# Mutating a nanobody against a bacterial core-binding domain protein

The target is a bacterial core-binding (CB) domain-containing protein.

Target sequence: MRAFRSDVLGFDAWCRGRGEQTVPARPEAIAAFLKDRGEKGAAPTWLARRKASLAKLHRLCRLPDPTVDDLVKLTLAALRREKGVAQKQAQP

Starting nanobody, numbered sequentially along the chain: QVQLQESGGGLVQAGGSLRLSCVASGRTSDLGIVVWFRQAPGKERKFVAAIIFTLIYYAESVKGRFTISRDNAKNTVHLQMNSLKPEDTAVYYCHSILDEDNPEYWGKGTQVTVSS

A model of the two together, with the target as the first chain:
């Protein structure tokens, strides 16, 4: 409940800085958001929760869910691979 | 028991205005999330406007003409509809989720008819 509110407000703030709308969100905007936060150190579980919250937001509005788009899915998969490689390199 | 009640619909000429209200009755304390939908005859319910915590969103077709607001003291959400067009003719529904774990609440709808 508080996590959902925080996730929505955080994404909205990011969208306002880039001229994007939060609802309905473009899959490209969601992918860019996740990539930005991932590159700044957000863990895959943190990113997955944000994706889930944005899916819930669209369901509440009875709008198509943009997070099911392959662009969003592939972005998360790529970020998970990057973090796995970076963790191994940081642990010698 | 929680019930939502829409009011403020009616017949109005194109260019006119109406103000819809969504009131929760029963023992709810909070309309933190309220979404307005509308359904024209033979069509699906479509998103119109939402107030989600402190955030407000509009469908593109109503942006600049409709305004959603909350009166926390009265536990009421309003939809001010200006510059109405025949295309706005529909039954308008308010919808609320009071928290993550409970059922969705819908009103019975209020008819808005805009004549040309």
């Amino acid at each position: 409940m508080r996590a959902f509110r925080s996730d929505v407000l955080g994404f909205d703030a990011w969208c306002r800085g880039r001229g994007e709308q939060t609802v309905p969100a473009r899959p490209e905007a969601i992918a860019a958001f996740l990539k930005d936060r991932g590159e700044k150190g957000a863990a895959p579980t943190w990113l997955a929760r944000r994706k889930a919250s944005l899916a819930k937001l669209h369901r509440l509005c009875r709008l198509p869910d943009p997070t099911v788009d392959d662009l969003v899915k592939l972005t998360l998969a790529a970020l998970r691979r990057e973090k796995g490689v970076a963790q191994k390199q940081a642990q010698p | 028991q929680v019930q939502l009640q829409e009011s403020g619909g009616g017949l109005v000429q194109a260019g006119g205005s109406l103000r819809l209200s969504c009131v929760a009755s029963g023992r709810t304390s909070d309309l933190g999330i309220v979404v307005w939908f509308r359904q024209a005859p033979g069509k699906e319910r479509k998103f119109v406007a939402a107030i989600i915590f402190t955030l407000i969103y509009y469908a593109e077709s109503v942006k600049g003409r409709f305004t959603i607001s909350r009166d926390n003291a009265k536990n009421t959400v309003h939809l001010q509809m200006n510059s109405l067009k025949p295309e706005d003719t529909a039954v308008y529904y308010c919808h609320s989720i009071l928290d993550e774990d409970n059922p969705e609440y819908w009103g019975k709808g209020t008819q808005v008819t805009v004549s040309s």

All structures and changes in binding described here are computed predictions, and none is confirmed by measurement.

1. With I97F+E100R, the modelled interface is about unchanged, so the starting design remains the parent, the best design so far. In the binder's CDR3 loop, F97 keeps its contact with target L60 and adds K56. R100 loses the glutamate's salt bridge to target K56 and its hydrogen bond to the M1 backbone. A gain and a loss may be cancelling.

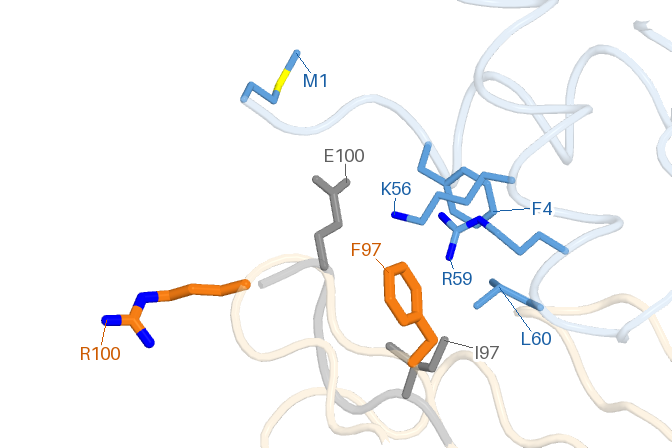
I97F+E100R near target M1, K56 and L60, with old side chains gray, new ones orange and target residues blue. These views use one predicted model apiece and draw its polar contacts as dashes; the discussion ignores those that don't recur across predictions.

2. A50G+D99E is expected to make little difference, and the parent stays. Binder position 50 has no stable contact either way, and both acids at 99 only graze target M1. Elsewhere, binder V35 leaves target C61 and binder E100 loses its hydrogen bond, at no evident net cost.

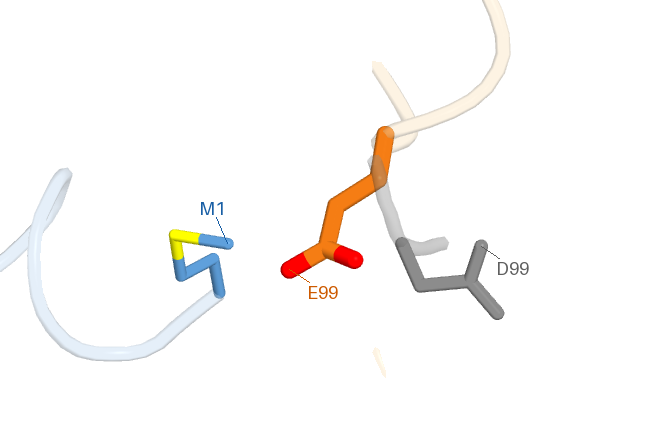
D99E beside target M1.

3. V35Y+Y57D is expected to hurt and is dropped. In the parent, V35 touches target C61, while Y57 lies against target T22 and V23 and hydrogen-bonds to D12. The candidate cannot be placed reliably, so crowding at 35 or repulsion between the new aspartate and D12 is only a guess.

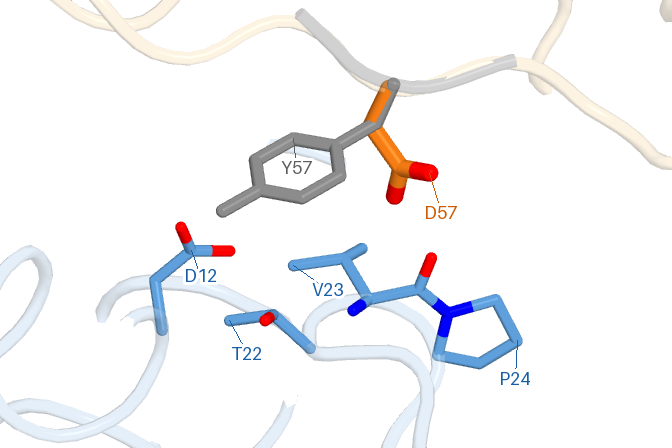
Y57D laid onto the parent's pose, near target D12, T22 and V23.

4. F53E+D99L leaves predicted binding about level and is not kept. Binder F53 rests on target F4 and R5, whereas E53 gives up F4 and forms a salt bridge with R5, which L99 also reaches. The binder shifts, losing its V35 contact with target C61 and its E100 contacts with target M1, which may offset the gains.

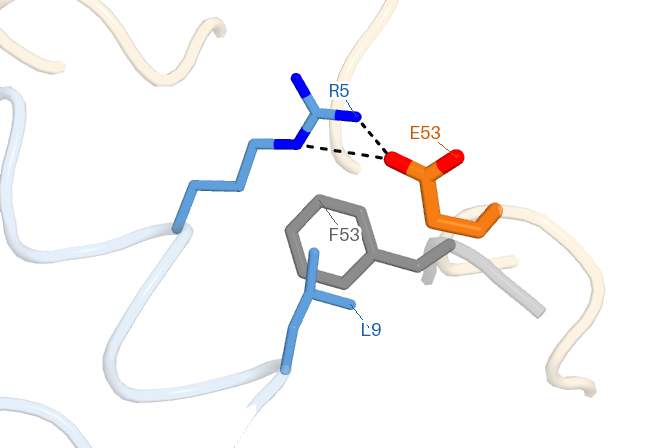
F53E near target R5 and L9, with the parent laid onto the new pose.

5. The modelled interface deteriorates with F53L+Y57R, so the parent stands. Two aromatic rings go at once, one from target F4 and R5, the other from T22 and V23. No dependable binding pose emerges, and neither mutation can be blamed alone.

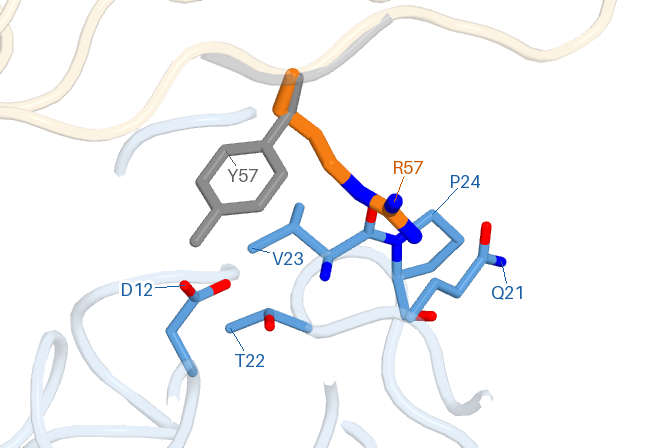
Y57R laid onto the parent's pose, near target D12, T22 and V23.

6. Y57F+E100D improves the modelled interface and becomes the parent. F57 stays against target T22 and V23 without the hydrogen bond to D12, suggesting that the hydroxyl is dispensable. The shorter D100 loses the salt bridge to target K56 and only brushes M1. These losses do not explain the gain.

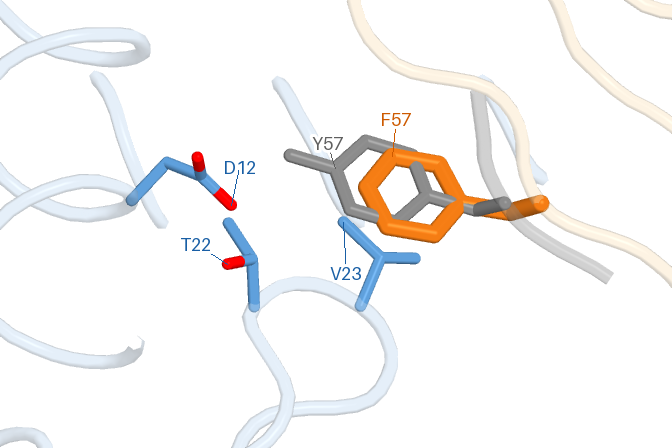
Y57F beside target D12, T22 and V23.

7. I97E+D99E is expected to help, and both mutations are carried forward. E97 still leans on target L60, while position 99 trades target M1 for a light touch on R2. This face of the target is rich in arginine and lysine, so extra negative charge and a longer acid plausibly suit it, although no new salt bridge appears in this model.

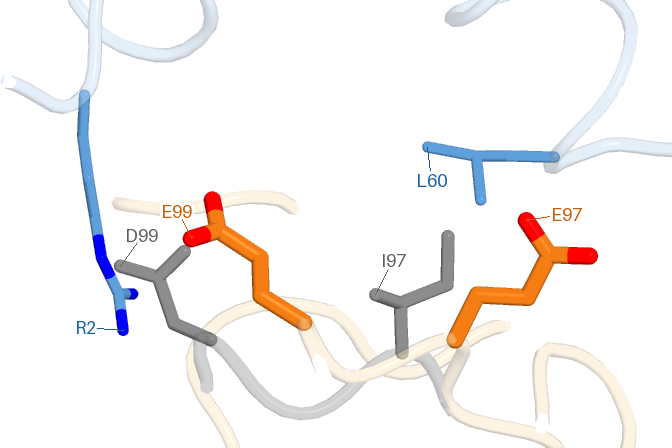
I97E+D99E near target R2 and L60, with the previous parent laid onto the new pose.

8. Under D30N+I52L, the modelled interface deteriorates, and the pair is discarded. Binder position 30 has no lasting contact in either form. I52 sits against target L57, which leucine hardly reaches. Side-chain branching may matter here, though the lost negative charge could also contribute.

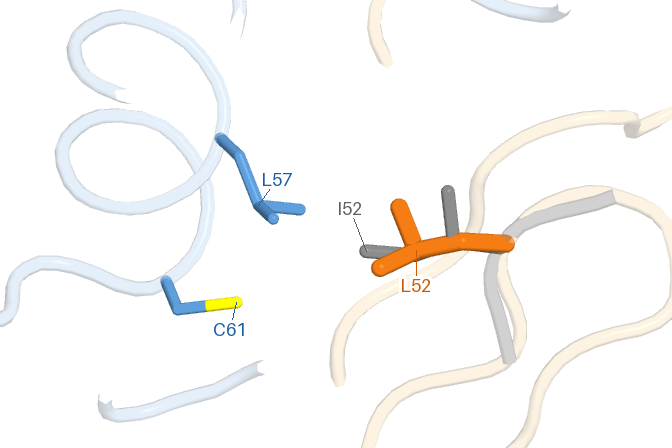
I52L near target L57 and C61.

9. F53W+E104W is expected to hurt, leaving the parent in place. W53 keeps target F4 and R5 and adds V8 and L9. W104 exchanges a salt bridge with target R62 for contact with L60. The extra nonpolar contact may fail to repay the lost charge pair, or the larger rings may fit poorly.

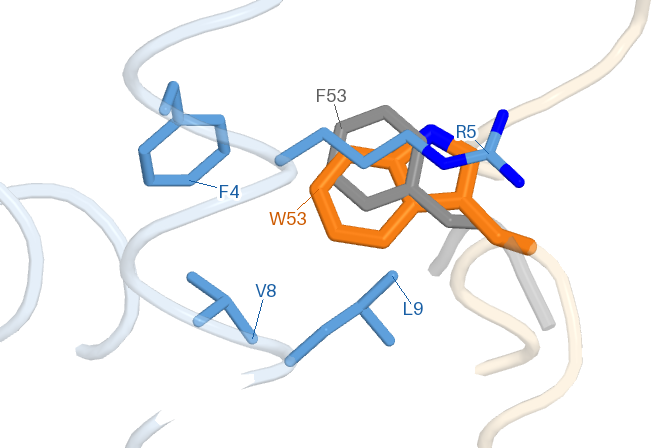
F53W beside target F4, R5, V8 and L9.

10. With L55M+F57M, the modelled interface deteriorates sharply, and neither is kept. M55 leaves target L9 for V8 and T22 while retaining D12. M57 holds target V23 but trades T22 for L63. Although binder F53 gains contacts, flexible methionines probably fill this patch less well than a branched leucine and a flat ring.

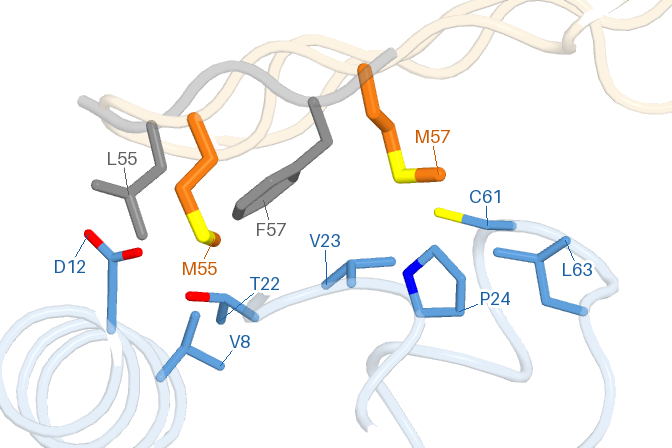
L55M+F57M among target V8, D12, T22, V23 and L63.

11. L98D+E99D makes no clear difference to predicted binding, so the parent is retained. D98 skims target M1, where leucine had no regular contact, and the shorter acid at 99 moves from target R2 back to M1. The added charge finds no salt-bridge partner.

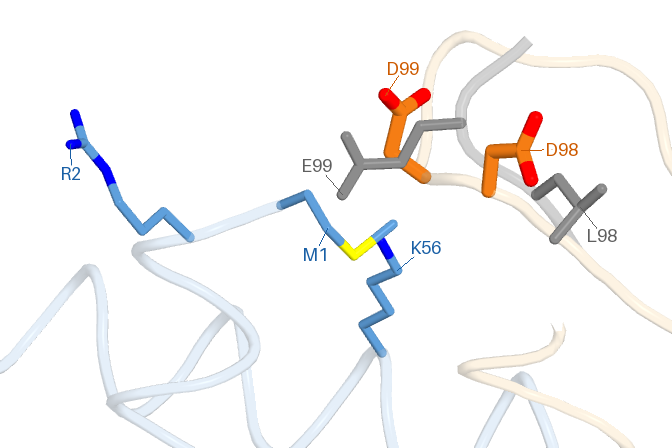
L98D+E99D near target M1, R2 and K56.

12. E97V+E99S is expected to hurt and is set aside. V97 preserves the contact with target L60, and S99 settles against M1 instead of R2. Since packing survives, removing two negative charges beside a basic surface is the likelier cause.

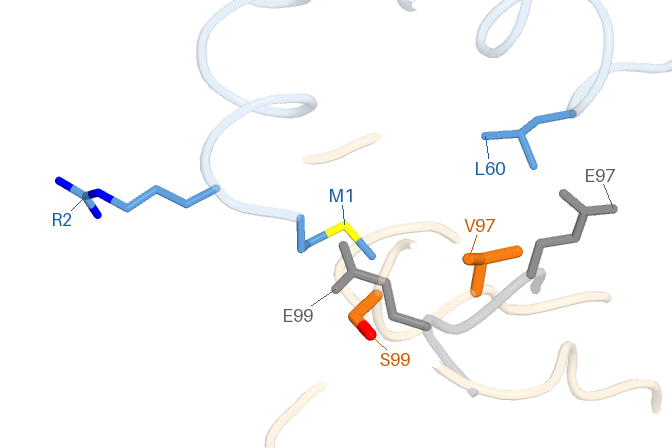
E97V+E99S near target M1, R2 and L60.

13. The modelled interface holds steady with F53Y+E99D, and the parent stays. Y53 meets target F4 and R5 as phenylalanine does, so the site appears to tolerate a hydroxyl. D99 gives up only a faint contact with target R2.

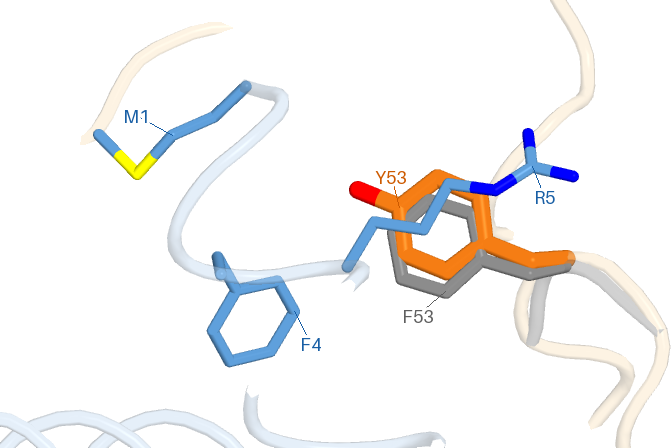
F53Y beside target F4 and R5.

14. I56K+P103A is expected to help and becomes the parent. Neither binder position makes a persistent target contact before or after, so contacts do not explain the result. An effect on the shape of CDR2 or CDR3 is possible.

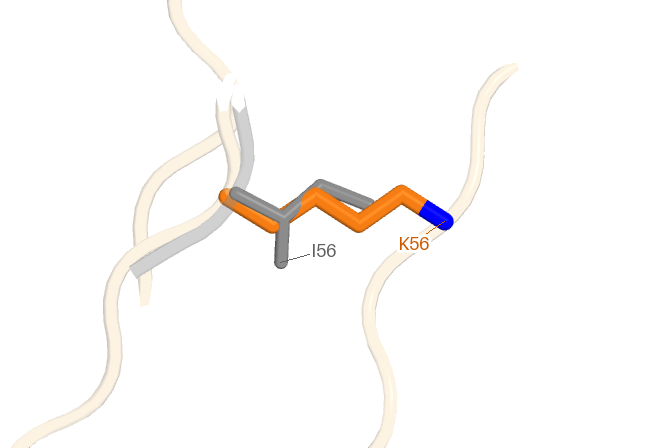
I56K on the binder, with no target residue close enough to draw.

15. F57R+H95F comes out about even in predicted binding and is not adopted. R57 moves from target T22 and V23 to C61 and L63, while F95 lightly touches L60. Neighbouring contacts rearrange, with binder L55 leaving target L9 and picking up T22, which may compensate for the missing ring.

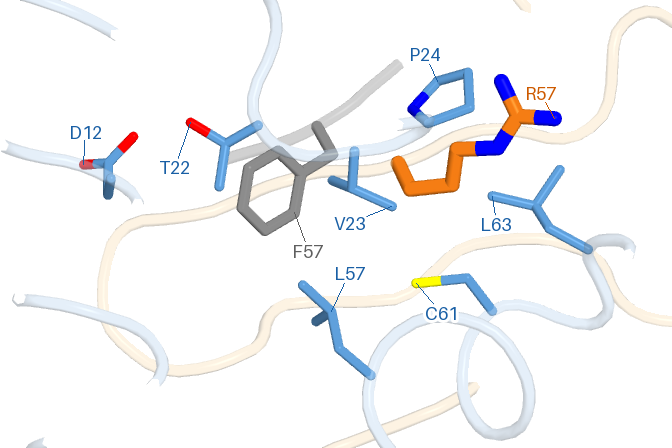
F57R among target T22, V23, C61 and L63.

16. After T54I+L55I, the modelled interface deteriorates, so the parent is unchanged. I54 makes fuller contact with target L9, but I55 swaps L9 for T22, and binder F57 slips from target T22 to L63. The two beta-branched residues may disturb how CDR2 sits on this patch.

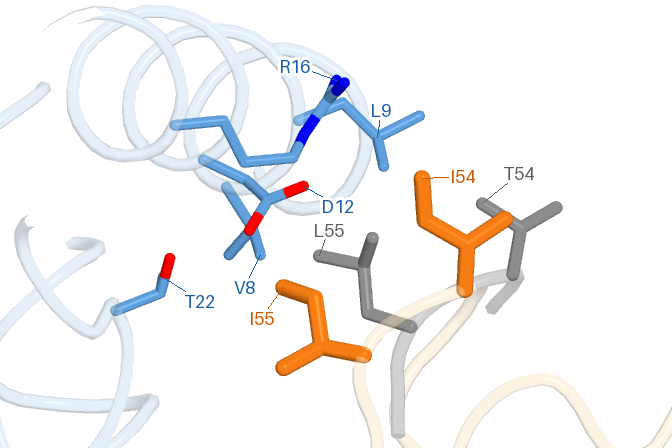
T54I+L55I near target L9, D12 and T22.

17. With L98D+D101T, the modelled interface improves, and this candidate becomes the parent. Neither position holds the target directly, but binder E99 and D100 now both form salt bridges with target R2. Meanwhile E99 loses target M1, and binder W106 loses target R62. Moving a negative charge along CDR3 may help orient the neighbouring acids. L98D brings no gain alongside E99D in candidate 11, so D101T or the combination may be what matters.

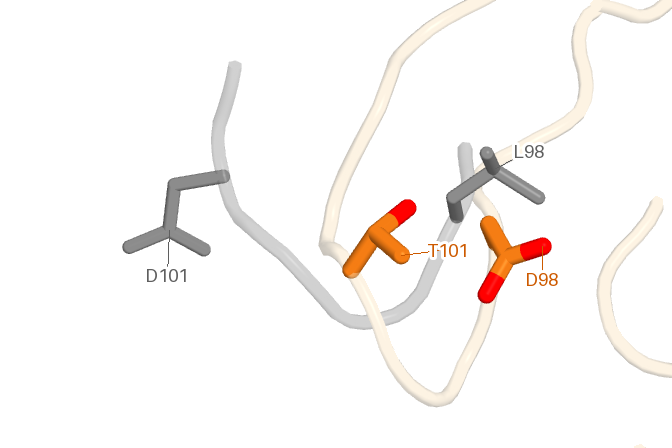
L98D+D101T on the binder, with no target residue close enough to draw.

18. A50Q+F53L is expected to hurt badly and is rejected. The larger Q50 only skims target L60 and C61, while L53 keeps F4 and R5 and adds V8. The binder shifts, so its framework residues F37 and F47 both lose target C61, and F47 also loses L63. That disruption may be the cost. F53L also appears in candidate 5, but is never tried alone.

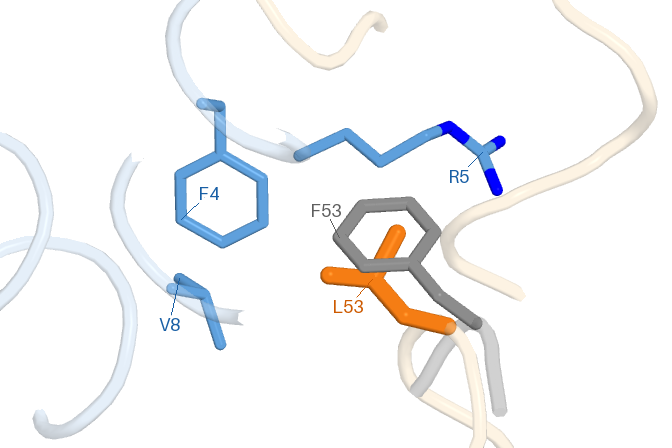
F53L beside target F4, R5 and V8.

The best design overall is candidate 17, carrying I56K+Y57F+I97E+L98D+D99E+E100D+D101T+P103A. Its interface is modelled with confidence and is predicted to be far better than that of the starting nanobody.

Final sequence: QVQLQESGGGLVQAGGSLRLSCVASGRTSDLGIVVWFRQAPGKERKFVAAIIFTLKFYAESVKGRFTISRDNAKNTVHLQMNSLKPEDTAVYYCHSEDEDTNAEYWGKGTQVTVSS

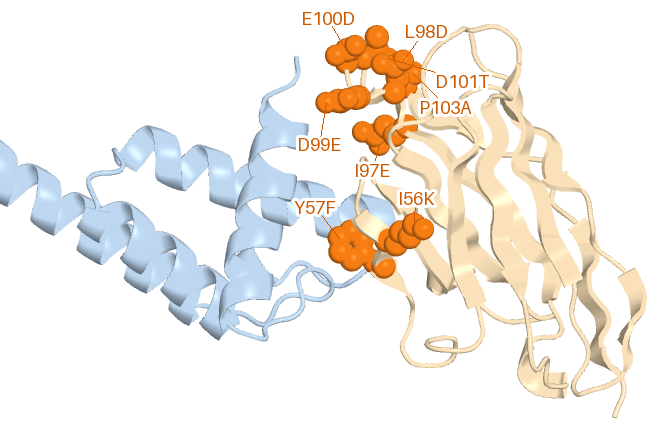
The final complex, with the target pale blue, the binder pale orange and side chains that differ from the start as orange spheres.

Against this target, the predictions favor an acidic CDR3 beside a closely fitted nonpolar surface. In the final model, binder E97 forms salt bridges with target K56 and R59, E99 with R2 and R5, D100 with R2, and E104 with R59 and R62. Binder N102 adds a hydrogen bond to target K56. Positions without direct contacts also deserve attention, since the paired changes at binder 56 and 103, and at 98 and 101, are both expected to help.

On the nonpolar side, the favored binder keeps I33 on target L60, I52 on target L57, and F37 and F47 across target C61 to L63. It has phenylalanine or tyrosine at 53 against target F4 and R5, and leucine at 55 against L9 and D12. Phenylalanine at 57 covers target T22 and V23, though arginine is tolerated there together with H95F.

The predictions disfavor stripping the acids from binder 97, 99 and 104, changing the branching at 52 or 55, putting methionines at 55 and 57, and changes that pull the framework rings off the target. Because the mutations come in pairs, these preferences for single positions remain inferences. Extra contacts alone are a poor guide, and matching charge while preserving the existing fit appears to matter more.